Mutations in a minibinder against a Chitinophaga PepSY-like protein

The target was a PepSY-like beta-lactamase-inhibitor protein from Chitinophaga. Its binding site lay mainly on beta strands bearing aromatic, aliphatic and charged side chains.

Target sequence: MKKHLRLPRFTKRILPLALLATFWMTKAMAAPDERLLSQFNHAFPGAEYIRWTEDQGFDIVSFTWNDTPCRIWYDKDGVLVYSLRYRQESELPLKVQLAINRKYNEKHVEGFVELTNRSGITYEVMLSDDKKYFMISATAYGDVSLKYTLRKQE

Starting binder, 64 residues in two helices and their loops: MIKLTEKEISKINWKIFQIFKELKAAVKVAAGKNGDPNADLIVKKLDSIEKKIFEIVGKFKKPD

Structure prediction before any mutation:
Amino acid sequence: MKKHLRLPRFTKRILPLALLATFWMTKAMAAPDERLLSQFNHAFPGAEYIRWTEDQGFDIVSFTWNDTPCRIWYDKDGVLVYSLRYRQESELPLKVQLAINRKYNEKHVEGFVELTNRSGITYEVMLSDDKKYFMISATAYGDVSLKYTLRKQE
Amino acid sequence: MIKLTEKEISKINWKIFQIFKELKAAVKVAAGKNGDPNADLIVKKLDSIEKKIFEIVGKFKKPD
């Protein structure tokens, strides 16, 4: 009879070792689960330089797809909750480009990132001229707002 | 002393911008869908740090 090994008391005494073993096994097998991996490979055929990490209960994948660096955060249910895509300047939607050109005439686009979250898609754009950098945010509908400027050193 | 062209500074600043976008993303994702006033404060601090780094990088510009 090992009734005294009753699970609550026995498990409490070995819990630190069991937690370490469970943590080690989980870390050693730190690939995303097979369902998420299959879902990812279907969504992004031909993705290159794929690197998975885990942080704070999120599965995070960094990769290049169609020459575009991307990073995606998946929650524990495999749902995309955030993404960043570093697209070429020429890939800004036309409506967004026109709206930016109207407010920031003759500014150079240093680059932009396409940000997707639960609220939708926004574009975070760095512009410059001879004197300043302009950090702006734009919606897909062409609503452009200034976040801040930074003066260049003379 | 290292001196950089305007073009080199802009490339560095673009990389810094990308890094800070990823840092802010991590904070916002951790805050979840309900939002978090502490996450908003952290994002504001990251913005301040980013600006300071841009200013430091700018000091390496070649004189005209």

All structures and binding changes were computational predictions, unconfirmed by measurement. Each design was made from, and compared with, the best so far, called the current lead.

Design 1. Phenylalanine 17, lying against target Glu124 and Met126, was changed to leucine, and lysine 61, hydrogen-bonded to the target's Gln153 backbone, to histidine. The prediction was a large regression from the current lead. No reliable pose emerged, and the mutations' effects could not be separated.

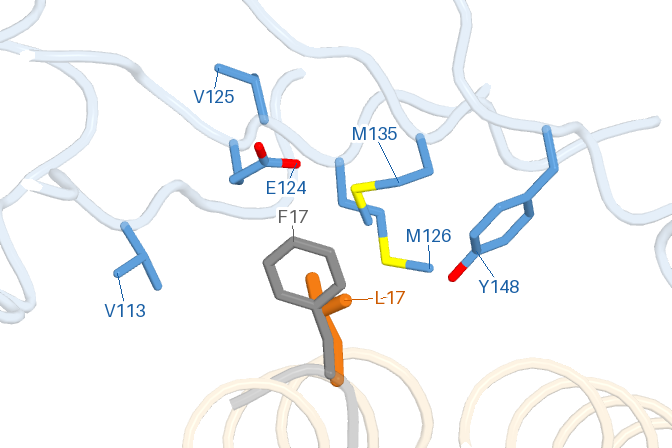
Phenylalanine 17 (old side chain, gray) to leucine (new, orange), near target Glu124 and Met126 (blue). Dashes in these pictures mark polar contacts in a single prediction; the text counts only contacts that most of the models share.

Design 2. Tryptophan 14, resting on target Gly111, Phe112 and Met126, was changed to tyrosine, as was lysine 61. The pair was predicted to worsen binding greatly. The binder could not be placed with confidence; the smaller ring may have covered this patch poorly, but neither mutation was tested alone.

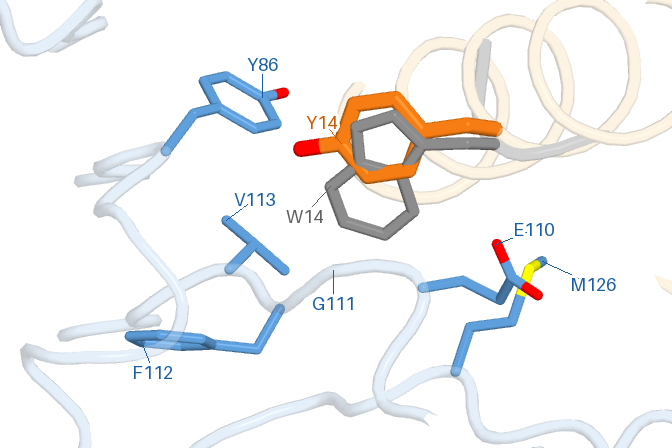
Tryptophan 14 to tyrosine, laid onto the earlier pose, near target Gly111, Phe112 and Met126.

Design 3. Glutamate 22, in the first helix, was changed to aspartate. It had touched target Leu84, salt-bridged Arg71 and hydrogen-bonded to Tyr86. The variant was predicted to outperform the current lead and replaced it. Asp22 gave up the target's Leu84 but kept both polar interactions, which a shorter, less flexible acid may have held more economically.

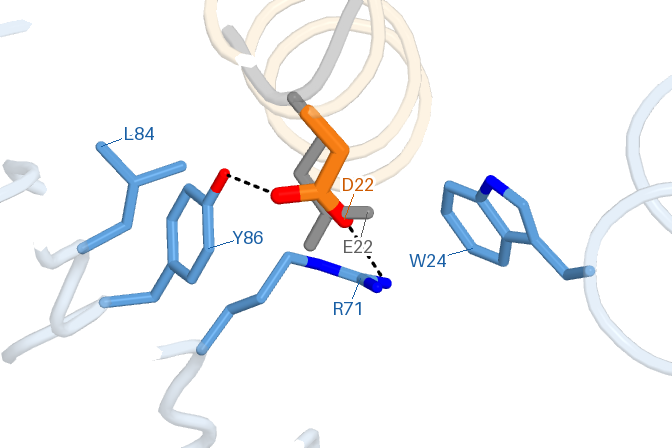
Glutamate 22 to aspartate, with target Arg71, Leu84 and Tyr86.

Design 4. Lysine 59, in the second helix and only grazing target Gln153, was changed to alanine. This was a predicted setback. Ala59 grazed the same residue, so the contacts offered no explanation.

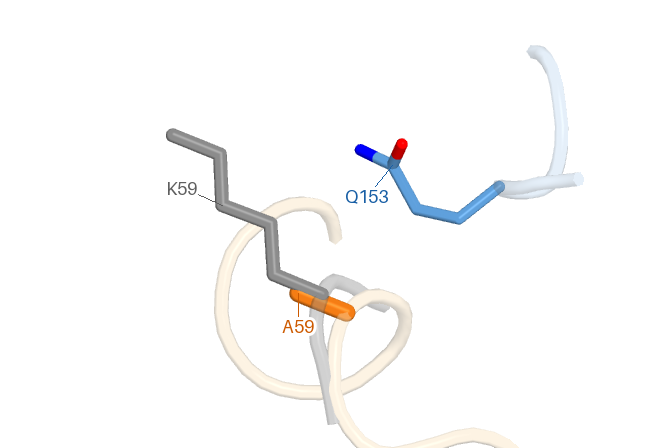
Lysine 59 to alanine, near target Gln153.

Design 5. Lysine 51, lying against target Tyr148, was changed to tryptophan. The modelled result fell far below the current lead. No dependable pose was found, perhaps because the rigid indole could not fit where a flexible chain had.

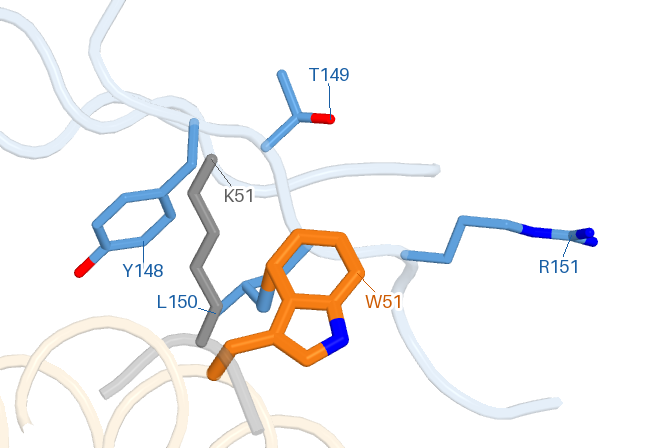
Lysine 51 to tryptophan, near target Tyr148 and Leu150.

Design 6. Glutamate 50, hydrogen-bonded to target Tyr148, was changed to phenylalanine. Predicted binding improved, making this the current lead. The ring met target Tyr148 and Leu150, while binder Lys51 and Phe54 gained neighboring contacts. Added nonpolar burial probably outweighed the lost hydrogen bond in this background.

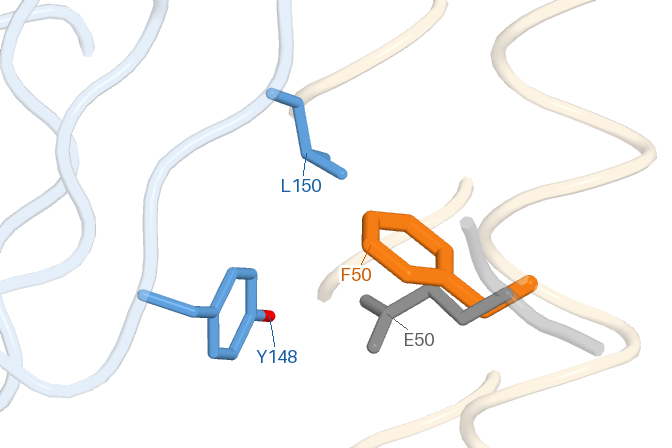
Glutamate 50 to phenylalanine, with target Tyr148 and Leu150.

Design 7. Lysine 21, in the first helix, was changed to asparagine. It had touched target Leu84 and Tyr86 and salt-bridged Glu124, while sitting near the like-charged Lys147. The variant was computed to perform worse than the current lead. Asn21 met target Tyr86 and Val113 without the salt bridge. Binder Phe17 gained contacts, but binder Ser10 lost its hydrogen bond to target Tyr133, so the exchange may have been unfavorable here.

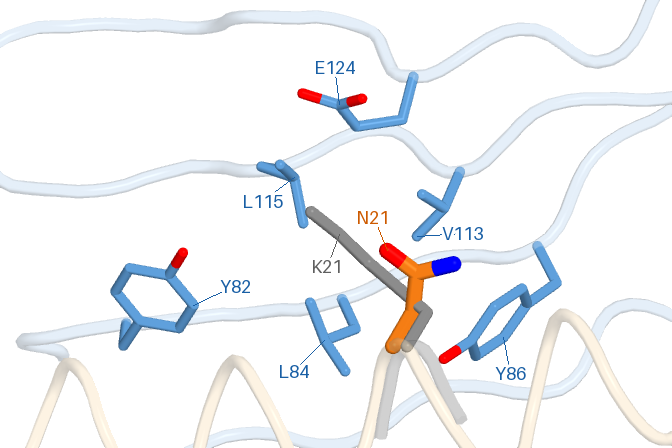
Lysine 21 to asparagine, with target Leu84, Tyr86, Val113 and Glu124.

Design 8. Lysine 21 to asparagine was combined with phenylalanine 50 to glutamate, removing the salt bridge to target Glu124 and the ring against Tyr148 and Leu150. The combination was a predicted improvement and became the current lead. Asn21 sat as in design 7, Glu50 regained its hydrogen bond to target Tyr148, and binder Trp14 reached target Arg87 and Gln88. Asn21 thus helped alongside Glu50 but hurt alongside Phe50, possibly because the two helices could not settle onto the target independently.

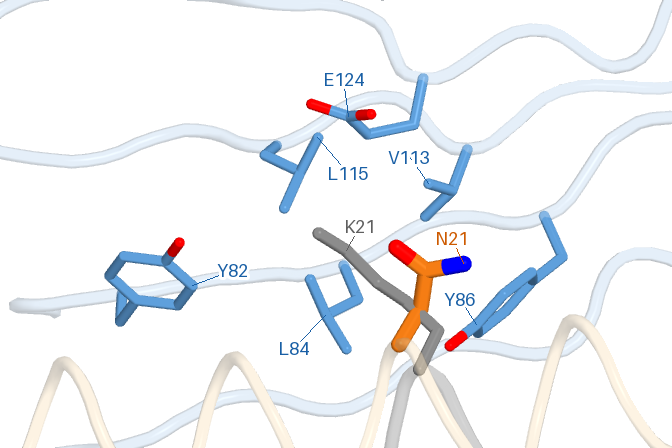
Lysine 21 to asparagine in the double mutant, with target Tyr86, Val113 and Glu124.

Design 9. Glutamate 6 was changed to aspartate and aspartate 47 to serine; they had salt-bridged target Lys152 and Lys147, respectively. The prediction was a regression. Both bridges disappeared, as did the contacts of binder Trp14 with target Arg87 and Gln88. Lost charge pairing was a plausible cause, though neither mutation was isolated.

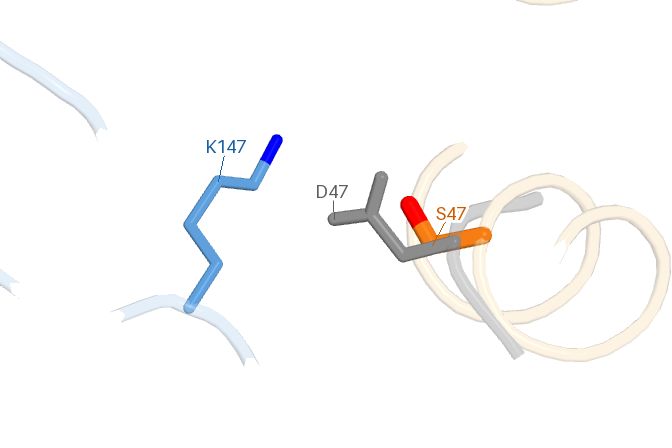
Aspartate 47 to serine, near target Lys147.

Design 10. Isoleucine 9, which skimmed target Tyr133, was changed to valine, and glutamine 18, which lay against target Tyr86 with a backbone hydrogen bond, to methionine. Predicted binding was essentially unchanged, and the current lead stayed. Val9 made no lasting contact. Met18 added target Pro69 and kept both Tyr86 interactions, suggesting that the glutamine amide was dispensable.

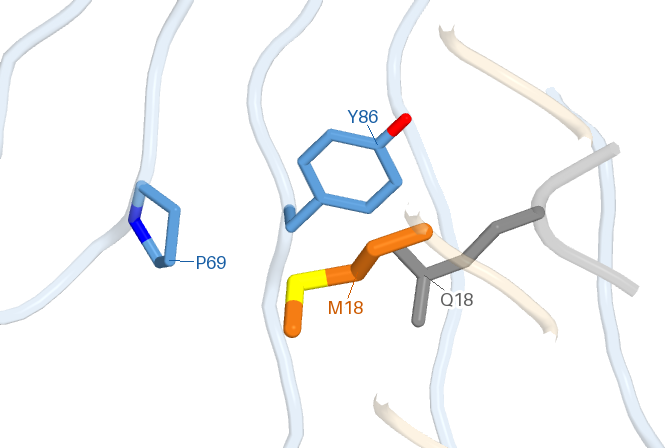
Glutamine 18 to methionine, with target Pro69 and Tyr86.

Design 11. Glycine 58, in the second helix and marginally touching target Gln153, was changed to alanine. The variant was modelled on par with the current lead and was not kept. Ala58 only brushed target Arg151 and Gln153, probably burying too little to matter.

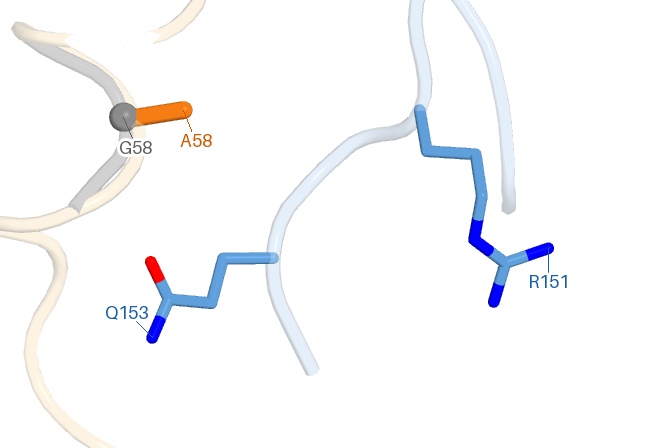
Glycine 58 to alanine, near target Arg151 and Gln153.

Design 12. Aspartate 22, salt-bridged to target Arg71 and hydrogen-bonded to Tyr86, was changed to glutamine. This was predicted to be a severe setback. Gln22 hydrogen-bonded to both but could not form the salt bridge, and binder Phe17 and Asn21 lost contact with target Tyr86. With design 3, this suggested that both negative charge and short reach mattered.

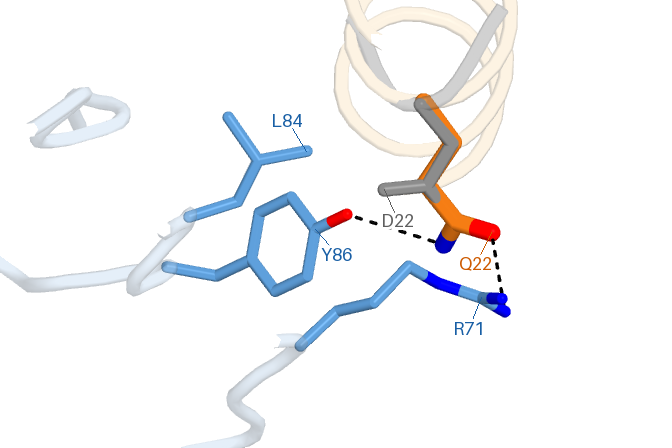
Aspartate 22 to glutamine, with target Arg71, Leu84 and Tyr86.

Design 13. The terminal aspartate 64, in faint contact with target Glu154, was changed to serine. The prediction showed no real change from the current lead, which was retained. Ser64 had no persistent partner, consistent with a tail that contributed little.

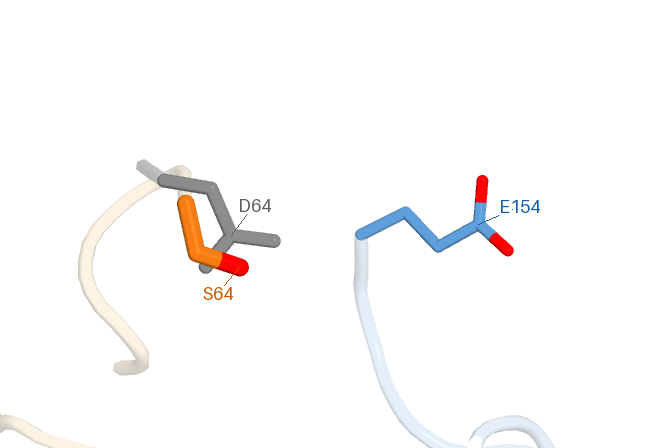
Aspartate 64 to serine, near target Glu154.

Design 14. Phenylalanine 17 was changed to leucine, this time alone. Its ring had nestled among target Tyr86, Phe112, Val113, Glu124, Met126 and Met135. Predicted binding worsened. Leu17 retained only target Tyr86 and the pose shifted, suggesting that leucine could not fill this largely nonpolar patch. The same shortfall may have contributed to design 1.

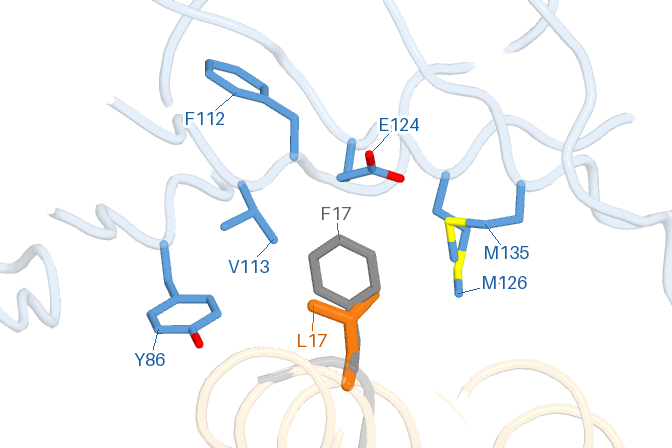
Phenylalanine 17 to leucine, with target Tyr86, Phe112, Val113, Met126 and Met135.

Design 15. Glutamine 18, against target Tyr86, was changed to methionine, and alanine 30, just reaching target Gln56, to leucine. The variant was expected to perform about as well as the current lead and was not adopted. Met18 again added target Pro69, and Leu30 met target Gln56 and Phe58. These contacts were perhaps too peripheral to help.

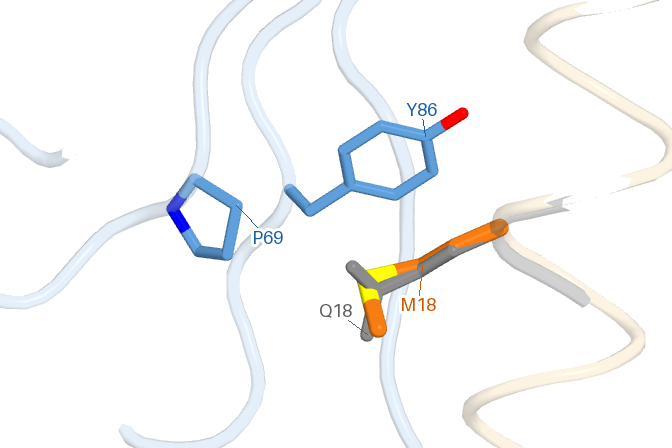
Glutamine 18 to methionine in the double mutant, beside target Pro69 and Tyr86.

Design 16. Isoleucine 53, in the second helix and without a stable target contact, was changed to alanine. The computed effect was negligible, and the current lead stood. Ala53 likewise stayed clear of the target, which probably explained the tolerance.

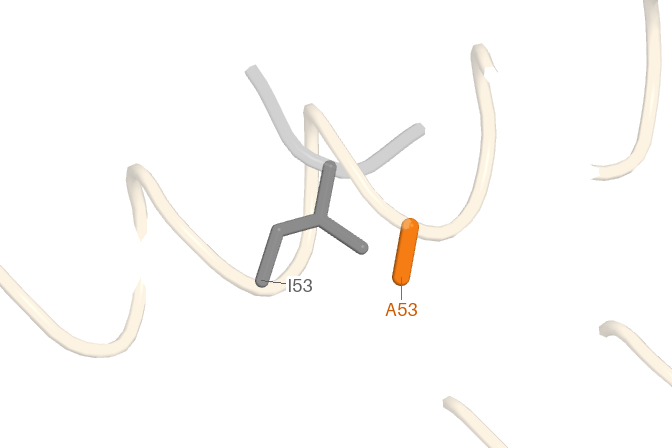
Isoleucine 53 to alanine, with no target residue close enough to be drawn.

Design 17. Lysine 24, in the first helix near the like-charged target Lys147, was changed to tyrosine. The prediction was a steep regression. No trustworthy pose was obtained, despite removal of an apparent repulsion. The ring may have crowded the interface, but the contacts did not establish a cause.

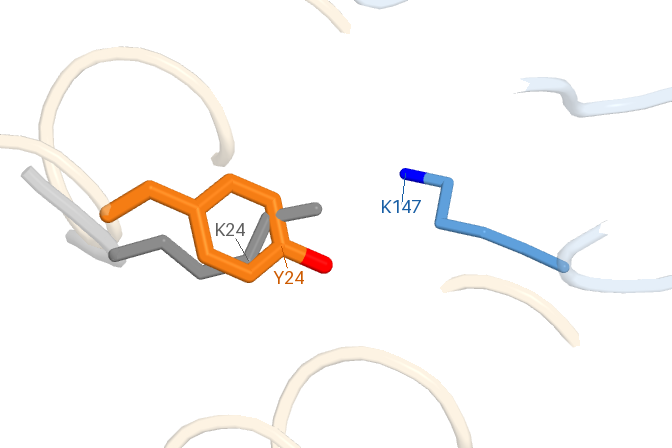
Lysine 24 to tyrosine, laid onto the earlier pose, near target Lys147.

Design 18. Aspartate 64, at the fringe of target Glu154, was changed to glutamate. This left predicted binding much as it was and was not carried forward. Glu64 made the same slight contact, again suggesting an indifferent terminus.

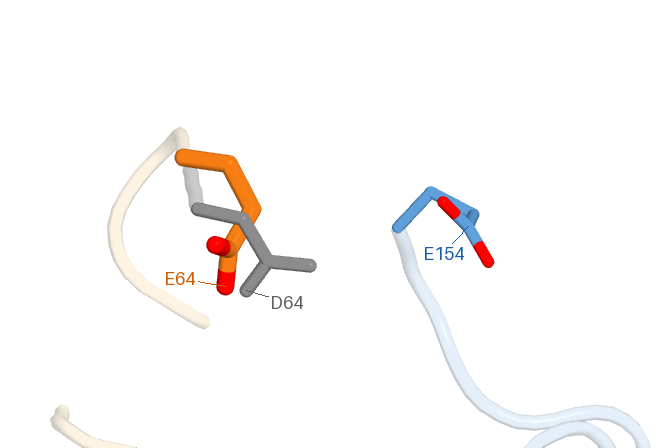
Aspartate 64 to glutamate, near target Glu154.

Design 19. Lysine 51, against target Tyr148, was changed to proline, and phenylalanine 54, against target Met135, Tyr148 and Leu150, to glutamate. The variant was predicted to underperform the current lead. Pro51 still touched target Tyr148, but Glu54 made only a hydrogen bond to it. Lost nonpolar burial, helix strain from proline, or both could have been responsible.

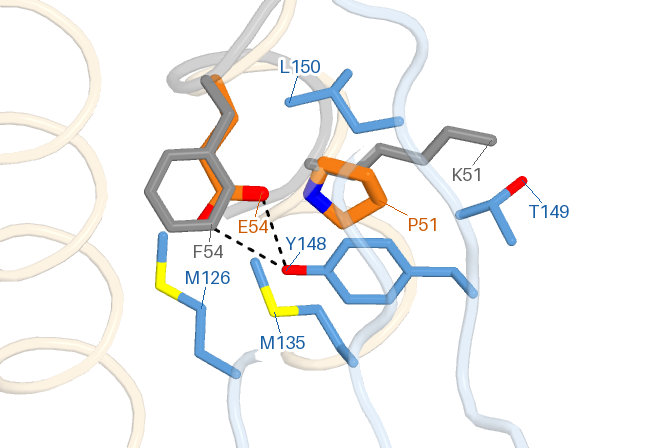
Lysine 51 to proline and phenylalanine 54 to glutamate, with target Met135, Tyr148 and Leu150.

Design 8 was the best overall, with a confidently modelled interface and a predicted standing far above the start. It retained only lysine 21 to asparagine and glutamate 22 to aspartate.

Final binder: MIKLTEKEISKINWKIFQIFNDLKAAVKVAAGKNGDPNADLIVKKLDSIEKKIFEIVGKFKKPD

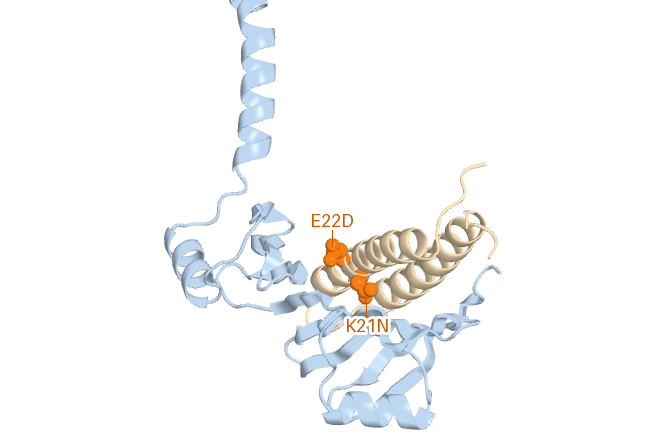
The final complex, with the target pale blue, the binder pale orange and side chains differing from the start as orange spheres.

For this target, the predictions favored a large aromatic ring at binder position 17, against target Phe112, Val113, Met126 and Met135, and a short acid at position 22, engaging target Arg71 and Tyr86. Asparagine was preferred at binder position 21 when glutamate occupied position 50 and hydrogen-bonded to target Tyr148.

Other features of the modelled interface were tested only in pairs or not at all. Binder Trp14 covered target Gly111 and Phe112, Phe54 covered target Met135 and Leu150, and the binder's acids at 6 and 47 paired with target Lys152 and Lys147. Binder Ala25 and Val29 fitted small nonpolar side chains against target Trp73 and Tyr82.

On the binder, the predictions argued against leucine at 17, glutamine at 22, bulky aromatics at 24 or 51, alanine at 59, and combining Asn21 with Phe50. The mutations tried at 9, 18, 30, 53, 58 and 64 were tolerated without predicted gain.